# Mutating an antibody against the sulfur carrier protein ThiS

The starting design is an antibody Fv, with a heavy and a light chain, modelled against ThiS from the PVC group of bacteria. Every structure and outcome here is computed; nothing was measured.

Target: MELTVNGENTDYDGEATLAGLVASMDADPERVATMLNDEIVKQEGRAAAALSEGDRVEILSFAGGG

Starting design: VH: QVQLQESGPGLVKPSETLSLTCTVSGGNGSLSKQAWGWIRQPPGKGLEWIGSILLAEIVYYNPSLKSRVTISVDTSKNQFSLKMNSMTAADTAVYYCARLIPGRLKRTKRTESSIFLYWGQGTLVTVSS VL: QSALTQPPSVSGAPGQRVAISCTGSSANIGKGKSVHWYQQLPRTAPKLLIYGTNERPSGVPDRFSGSQSGTSASLVITGLQPEDEADYFCQSTDSNDGSLVFGTGTKVTVL

Here is the predicted structure of the unmutated complex.
Amino acid sequence: MELTVNGENTDYDGEATLAGLVASMDADPERVATMLNDEIVKQEGRAAAALSEGDRVEILSFAGGG
Amino acid sequence: QVQLQESGPGLVKPSETLSLTCTVSGGNGSLSKQAWGWIRQPPGKGLEWIGSILLAEIVYYNPSLKSRVTISVDTSKNQFSLKMNSMTAADTAVYYCARLIPGRLKRTKRTESSIFLYWGQGTLVTVSS
Amino acid sequence: QSALTQPPSVSGAPGQRVAISCTGSSANIGKGKSVHWYQQLPRTAPKLLIYGTNERPSGVPDRFSGSQSGTSASLVITGLQPEDEADYFCQSTDSNDGSLVFGTGTKVTVL
Repeated sequence: MELTVNGENTDYDGEATLAGLVASMDADPERVATMLNDEIVKQEGRAAAALSEGDRVEILSFAGGG
Repeated sequence: QVQLQESGPGLVKPSETLSLTCTVSGGNGSLSKQAWGWIRQPPGKGLEWIGSILLAEIVYYNPSLKSRVTISVDTSKNQFSLKMNSMTAADTAVYYCARLIPGRLKRTKRTESSIFLYWGQGTLVTVSS
Repeated sequence: QSALTQPPSVSGAPGQRVAISCTGSSANIGKGKSVHWYQQLPRTAPKLLIYGTNERPSGVPDRFSGSQSGTSASLVITGLQPEDEADYFCQSTDSNDGSLVFGTGTKVTVL
């Protein structure tokens, strides 16, 4: 599916949840903050947050990756 | 334009807790959708990051200070706060609050570092008996 | 701890070019983390001068420029002016623990 992740077009073919997307980026889920379509999604809610075609995702940390 | 103002006591006794508040004005949107931080500078010395809070959820602290620092956000008052326990003379410094631009995870090799975008004017805190 | 290393001071006459080095490690600058620079005029708060290694915020003259290579970054001031006399700090992020790390600071003196 096509997503916008951190302002970049992304072709994502993994698990269609926010938790799946975060895991695909080799991110520590406890050290990132996320928004789905401008709404904050806390770590415990990411597995239930379904991704859809055209969704906008922000994945933020102070470390900038890793 | 966003403006930040530190407030709190200028004098703290040894072993007591410092409480500082940063009041944010001139910005759009909720403080809970932004990144905020605290930095200190001992007189005549360099800058030391204390800690930061991201989306009112994720808190990162300087490892050397982590055991005695708490940062929180009060969106209803447009404020965020610093508590630092067990103050000593070595903690005498100018304390700054700041708005940060957080880093974004990238699928490429290039990664972004967090930026201290806007700074408060600073408030001197002296630890003395 | 992993402070970024800067020379304690550099100096130049008006109109000259000065450069300030910022040396980090493989955990920060060497991992491709961008470097930011802050100017602190006497008795004032730091102000963002360069971000993203080489980008200037609005209002910063083009005589300030930045670069990054390997584990190091550099701030260059050309056409040195008396008002450039200040402390300059680089800053990056440690990728291992997420720490925000400042450089040791450089005092620029205009002769």

Numbering runs sequentially along each chain. The heavy chain's CDR-H3 loop forms backbone hydrogen bonds with target Ile59 and Ser61, while CDR-H2 covers Ala33, Met35 and Ile40. Several heavy side chains surround target Phe62, and the light chain reaches Arg31 and Ala63. Each mutant is built on, and compared with, the running best.

## 1. Which way does heavy Ile58Met + Leu105Ile shift affinity?

Neither way, by prediction. Met58 keeps target Ala33 but trades Val32 for Phe62. Ile105 preserves the hydrogen bonds to target Asn6 and Ile59 while exchanging Gly65 for Val32 and Ser61. These hydrophobic swaps seem merely to rearrange contacts, and the starting design stays.

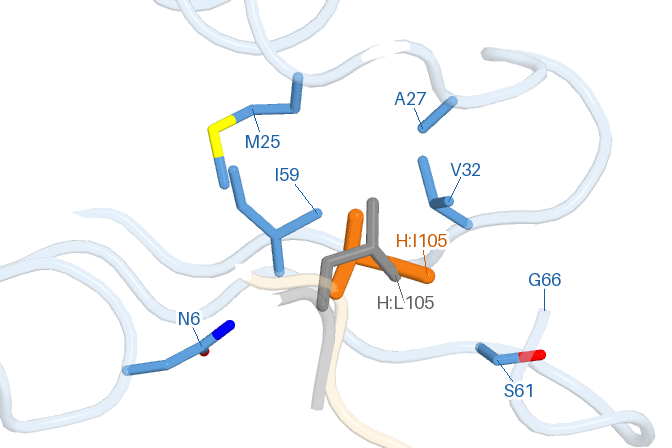
Heavy Leu105Ile near target Asn6, Met25 and Ile59, with the old side chain gray, the new one orange and target residues blue. Here and below, any dashes link polar atoms that lie close in one sampled model; the description keeps to bonds found in a majority of the models.

## 2. What does heavy Gly103Tyr + Leu105Ile + Ser114Leu do to binding?

It impairs predicted binding, and the mutant cannot be placed reliably. Gly103 and Ser114 had hydrogen-bonded to the backbone of target Ser61 and Phe62. An aromatic ring or a leucine may crowd that close approach, though no single mutation can be blamed.

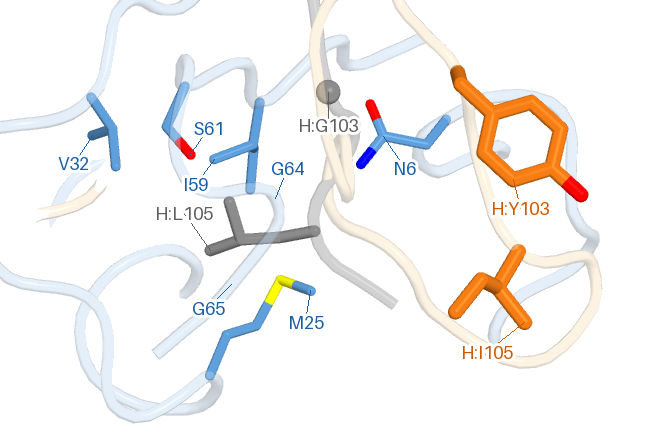
Heavy Leu105Ile and Gly103Tyr laid onto the earlier design's pose, near target Ile59 and Ser61.

## 3. What affinity change is expected for heavy Lys106Met + Ser114Ala?

An increase. Met106 rests against target Glu8, where lysine made a salt bridge. Ala114 exchanges a hydrogen bond to target Phe62 for nonpolar contact, and light Leu100 joins it there. Exposed polar bonds compete with water, so they may have been worth little. Both mutations carry forward, sharing the credit.

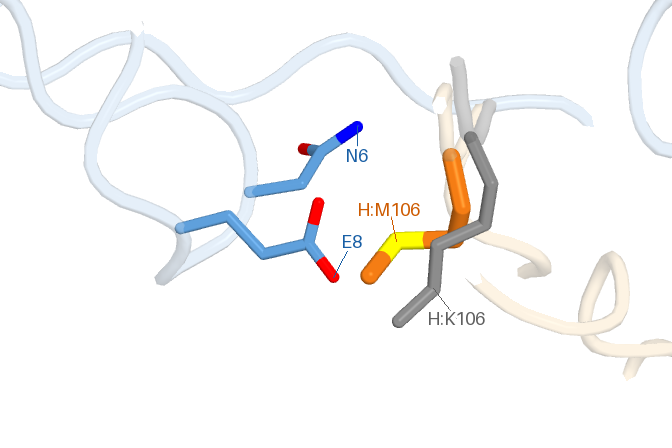
Heavy Lys106Met beside target Asn6 and Glu8.

## 4. Any binding penalty from heavy Ile58Val?

None; the prediction is a bonus. The shorter valine keeps target Ala33 and adds Arg31, while heavy Met106 reaches target Asn6. Losing one carbon may let CDR-H2 settle more snugly. Val58 joins the running best.

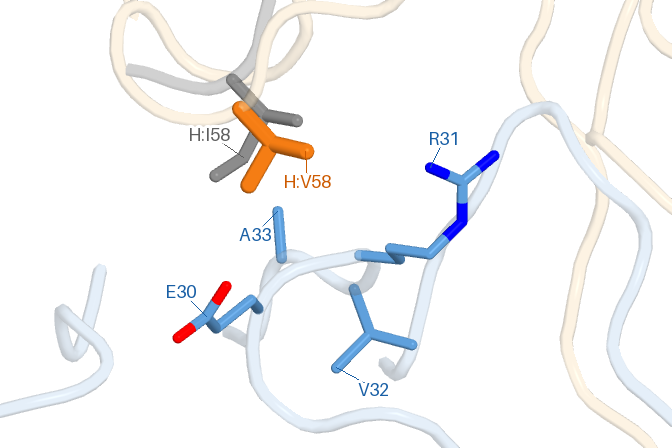
Heavy Ile58Val beside target Arg31, Val32 and Ala33.

## 5. Is heavy Lys33His better, worse or the same as the running best?

About the same in predicted binding, so it is not adopted. In CDR-H1, histidine keeps lysine's contact with target Ile40 but drops its hydrogen bond to the Asp38 backbone. That bond may matter little, or a salt bridge from heavy Arg104 to target Glu58 may compensate.

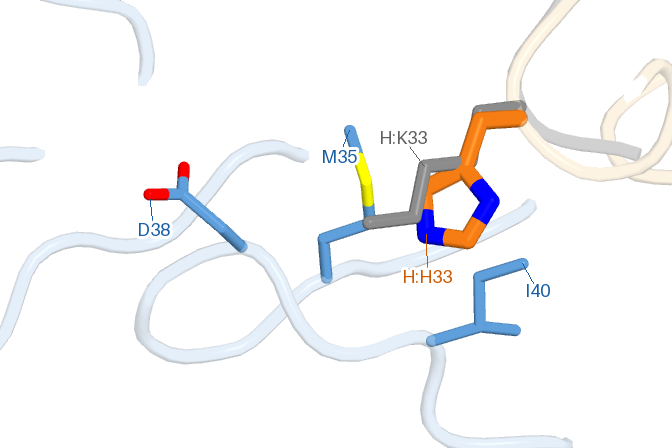
Heavy Lys33His near target Met35, Asp38 and Ile40.

## 6. Does heavy Leu105Thr weaken or strengthen binding?

It weakens modelled binding. Threonine keeps the backbone hydrogen bonds but no longer nestles against target Ile59, and heavy Arg107 loses target Met25. A smaller, polar side chain probably fills this hydrophobic spot poorly. Leucine stays.

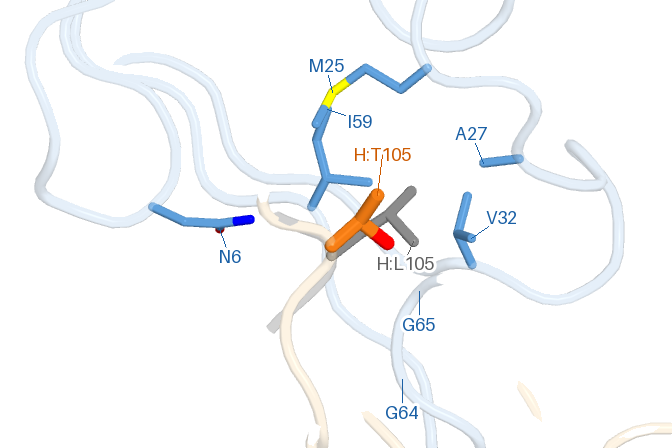
Heavy Leu105Thr near target Asn6, Met25 and Ile59.

## 7. In which direction does heavy Gly103Val move affinity?

Upward, by prediction. Valine retains the backbone bond to target Ser61 and adds contact with Phe62, while heavy Arg110 reaches target Met25 and Gly64. Its compact, branched side chain favors an extended backbone and may steady the loop where it pairs with the target. Val103 is kept.

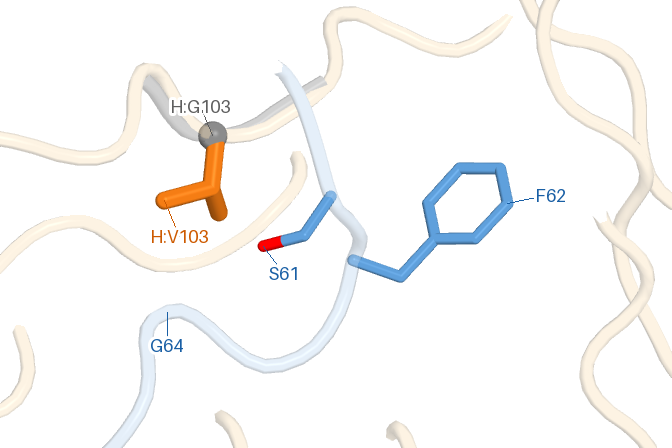
Heavy Gly103Val beside target Ser61, Phe62 and Gly64.

## 8. How does heavy Lys33His + Leu105Ile + Thr111Pro affect binding?

It has no appreciable predicted effect. His33 holds the bond to target Asp38 this time and adds Met35, while Ile105 adds Gly64. Position 111 has no lasting contact either way. Heavy Val103 loses target Phe62 and heavy Arg110 loses its grip, perhaps cancelling the gains. The running best stands.

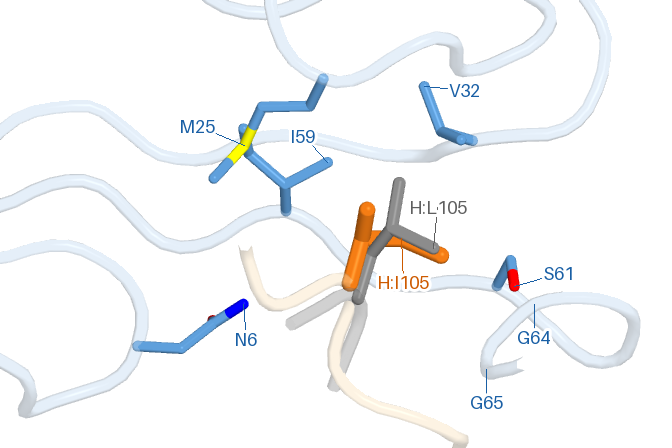
Heavy Leu105Ile near target Met25, Ile59 and Gly64.

## 9. What should we expect of affinity with heavy Pro102Leu?

A large predicted decrease, with no trustworthy placement of the mutant. Pro102 sits against target Leu60, just before the CDR-H3 residues that bond to the target's backbone. Leucine is also hydrophobic, so the likely loss is proline's compact shape and its restraint on the loop.

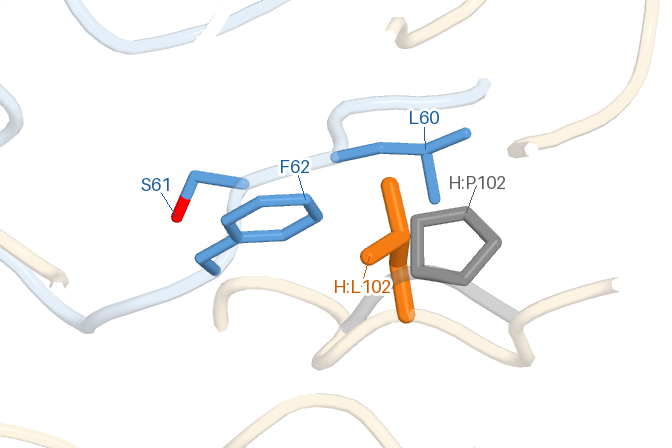
Heavy Pro102Leu near target Leu60, Ser61 and Phe62.

## 10. Is there a penalty for heavy Lys33His + heavy Tyr60Glu + light Gly98Arg?

No, a predicted gain. Heavy Tyr60 lay against target Arg31 and bonded to its backbone; Glu60 forms a salt bridge with it and still touches Phe62. Heavy His33 keeps target Ile40 without the Asp38 bond, and light Arg98 only grazes target Arg31. The new charge pair is a plausible cause, but it is not tested alone. All three mutations carry forward.

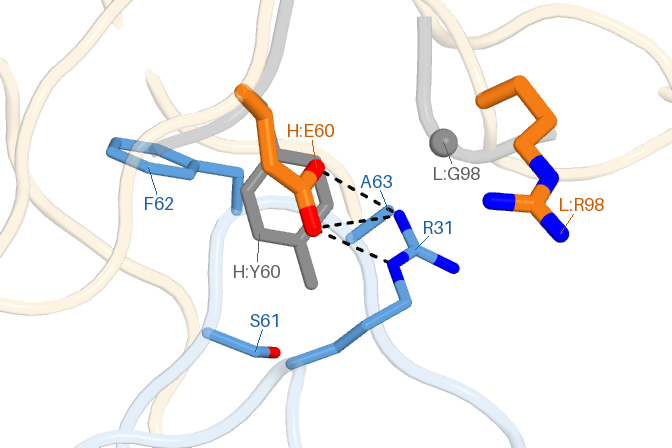
Heavy Tyr60Glu and light Gly98Arg near target Arg31, Phe62 and Ala63.

## 11. How does heavy Arg104Lys + Leu105Ile + Arg110Lys compare with the running best?

They are predicted to bind about equally. Lys104 meets target Asn6 and Leu60 as arginine did, Ile105 trades Gly64 for Met25 and Ser61, and Lys110 skims the glycine tail. Charge and hydrophobicity are conserved, which may explain the tie. None is kept.

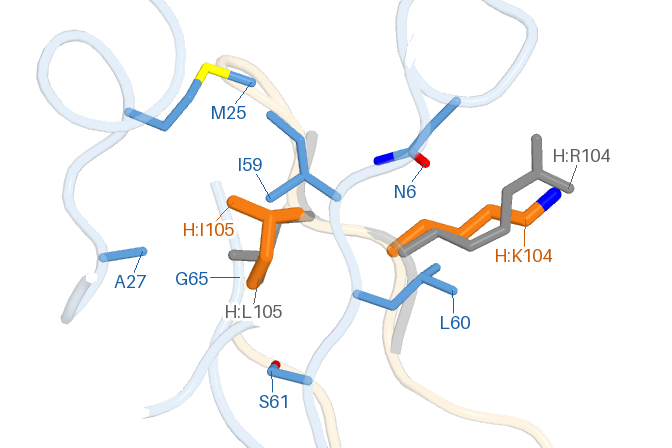
Heavy Leu105Ile and Arg104Lys near target Asn6, Ile59 and Leu60.

## 12. Does heavy Arg110Lys alone strengthen or weaken binding?

Neither; computed binding is steady. Both side chains are positive and only brush target Gly65, so the target probably has little means of telling them apart. Arginine stays.

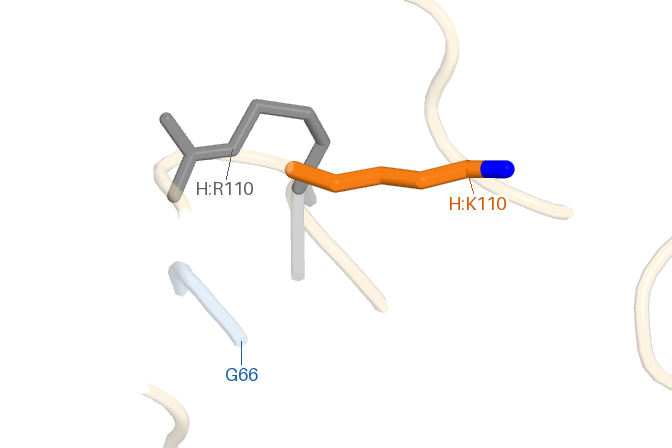
Heavy Arg110Lys near target Gly66.

## 13. Which way does heavy Ser113Val push affinity?

Downward, by prediction. Serine lies at the fringe of target Phe62, and valine merely adds a faint touch of Ala63. Elsewhere, heavy Val58 loses target Val32 while heavy Val103 regains Phe62. The contacts do not explain the drop. Serine remains.

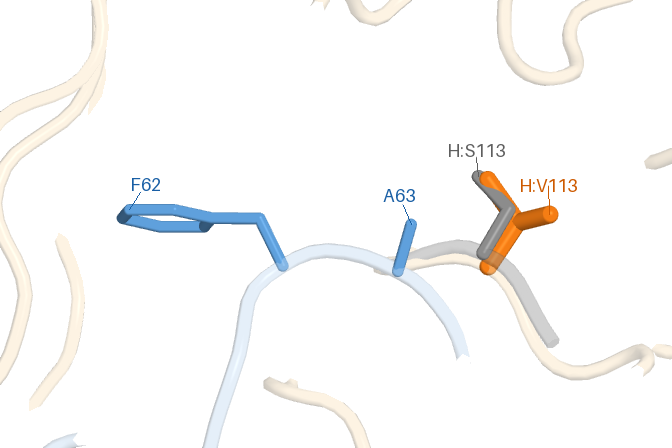
Heavy Ser113Val near target Phe62 and Ala63.

## 14. What does heavy Ala35Tyr mean for binding?

It sharply impairs predicted binding. This CDR-H1 alanine sits at the edge of target Phe62, whereas tyrosine extends to Leu60. Despite that new contact, the ring probably crowds a site with little spare room. The mutant is dropped.

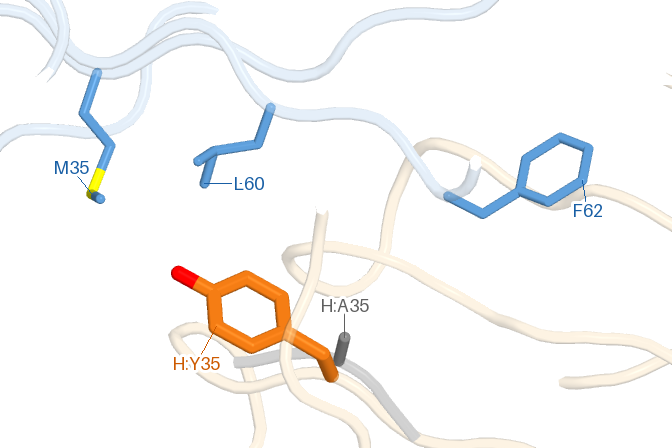
Heavy Ala35Tyr near target Met35, Leu60 and Phe62.

## 15. What is the expected affinity change for heavy Ala35Pro?

A decrease, milder than with tyrosine. Proline makes fuller contact with target Phe62, but heavy Leu55 loses target Leu60. Lacking a backbone NH, proline may disturb the antibody strand here. Both replacements suggest that a small, undemanding residue fits best, and alanine stays.

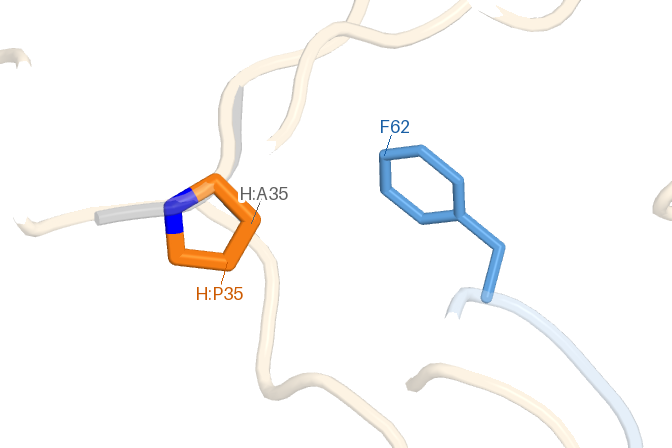
Heavy Ala35Pro beside target Phe62.

## 16. Does heavy Ile101Glu + Arg107Lys carry a binding penalty?

None is predicted, and no bonus either. Position 101 makes no persistent target contact before or after, which may be why a charge is tolerated. Lys107 settles against target Met25, which arginine only brushed. Neither mutation is adopted.

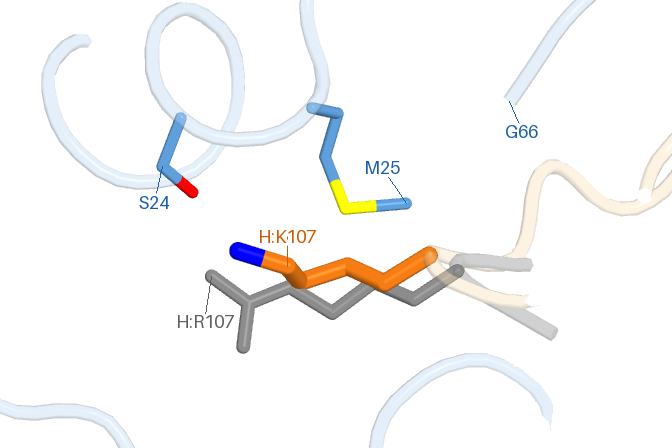
Heavy Arg107Lys near target Ser24 and Met25.

## 17. Is heavy Leu54Ile + Leu105His better or worse than the running best?

Far worse in predicted binding. Ile54 keeps leucine's partners, target Ala33 and Leu60 through Phe62. His105 even adds a hydrogen bond to the target Met25 backbone, but neighboring heavy Arg104, Met106 and Glu112 lose their links to target Leu60, Asn6 and Gly64, respectively. A polar ring may unsettle the loop, consistent with threonine's poor showing, although Ile54 could also contribute.

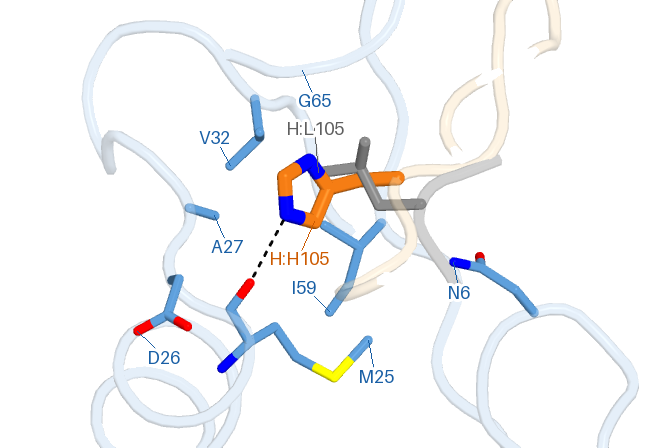
Heavy Leu105His near target Asn6, Met25, Ala27 and Ile59.

## The overall best design

Mutant 10 finishes as the best, with a confidently modelled interface and far better predicted binding than the start. It carries heavy Lys33His + Ile58Val + Tyr60Glu + Gly103Val + Lys106Met + Ser114Ala and light Gly98Arg.

Final design: VH: QVQLQESGPGLVKPSETLSLTCTVSGGNGSLSHQAWGWIRQPPGKGLEWIGSILLAEVVEYNPSLKSRVTISVDTSKNQFSLKMNSMTAADTAVYYCARLIPVRLMRTKRTESAIFLYWGQGTLVTVSS VL: QSALTQPPSVSGAPGQRVAISCTGSSANIGKGKSVHWYQQLPRTAPKLLIYGTNERPSGVPDRFSGSQSGTSASLVITGLQPEDEADYFCQSTDSNDRSLVFGTGTKVTVL

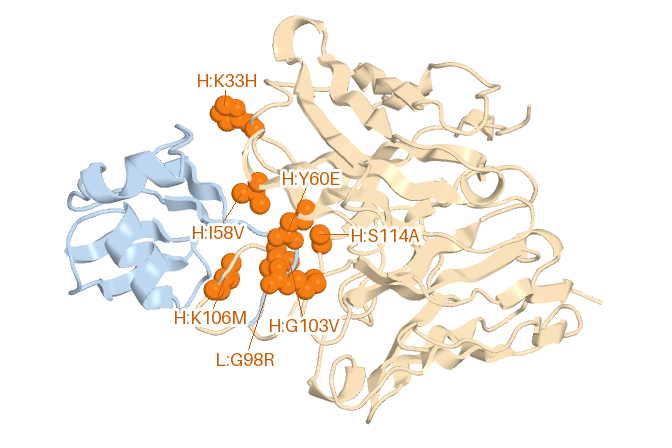
The whole final complex, with the target pale blue, the binder pale orange and side chains that differ from the start as orange spheres.

## What ThiS wants from a binder

The predictions favor a CDR-H3 whose backbone pairs with the target from Ile59 to Gly64. That means proline at heavy 102, a compact valine at 103 and an aliphatic side chain at 105, where leucine serves and isoleucine appears tolerated. Heavy Met106 and Ala114 are favored as a pair.

Target Phe62 is the hub, surrounded by heavy Ser52, Leu54, Glu60, Leu100 and Ala114. Heavy Leu54, Leu55 and Val58 cover the hydrophobic face around target Ala33. Glutamate at heavy 60 complements target Arg31, though its benefit is seen only alongside other mutations. Heavy 33, 101, 107 and 110 appear more forgiving.

The predictions argue against tyrosine or proline at heavy 35, leucine at 102, polar residues at 105, valine at 113, and probably bulky side chains at 103 and 114 together. An added contact seems to help only when the surrounding loops can accommodate it.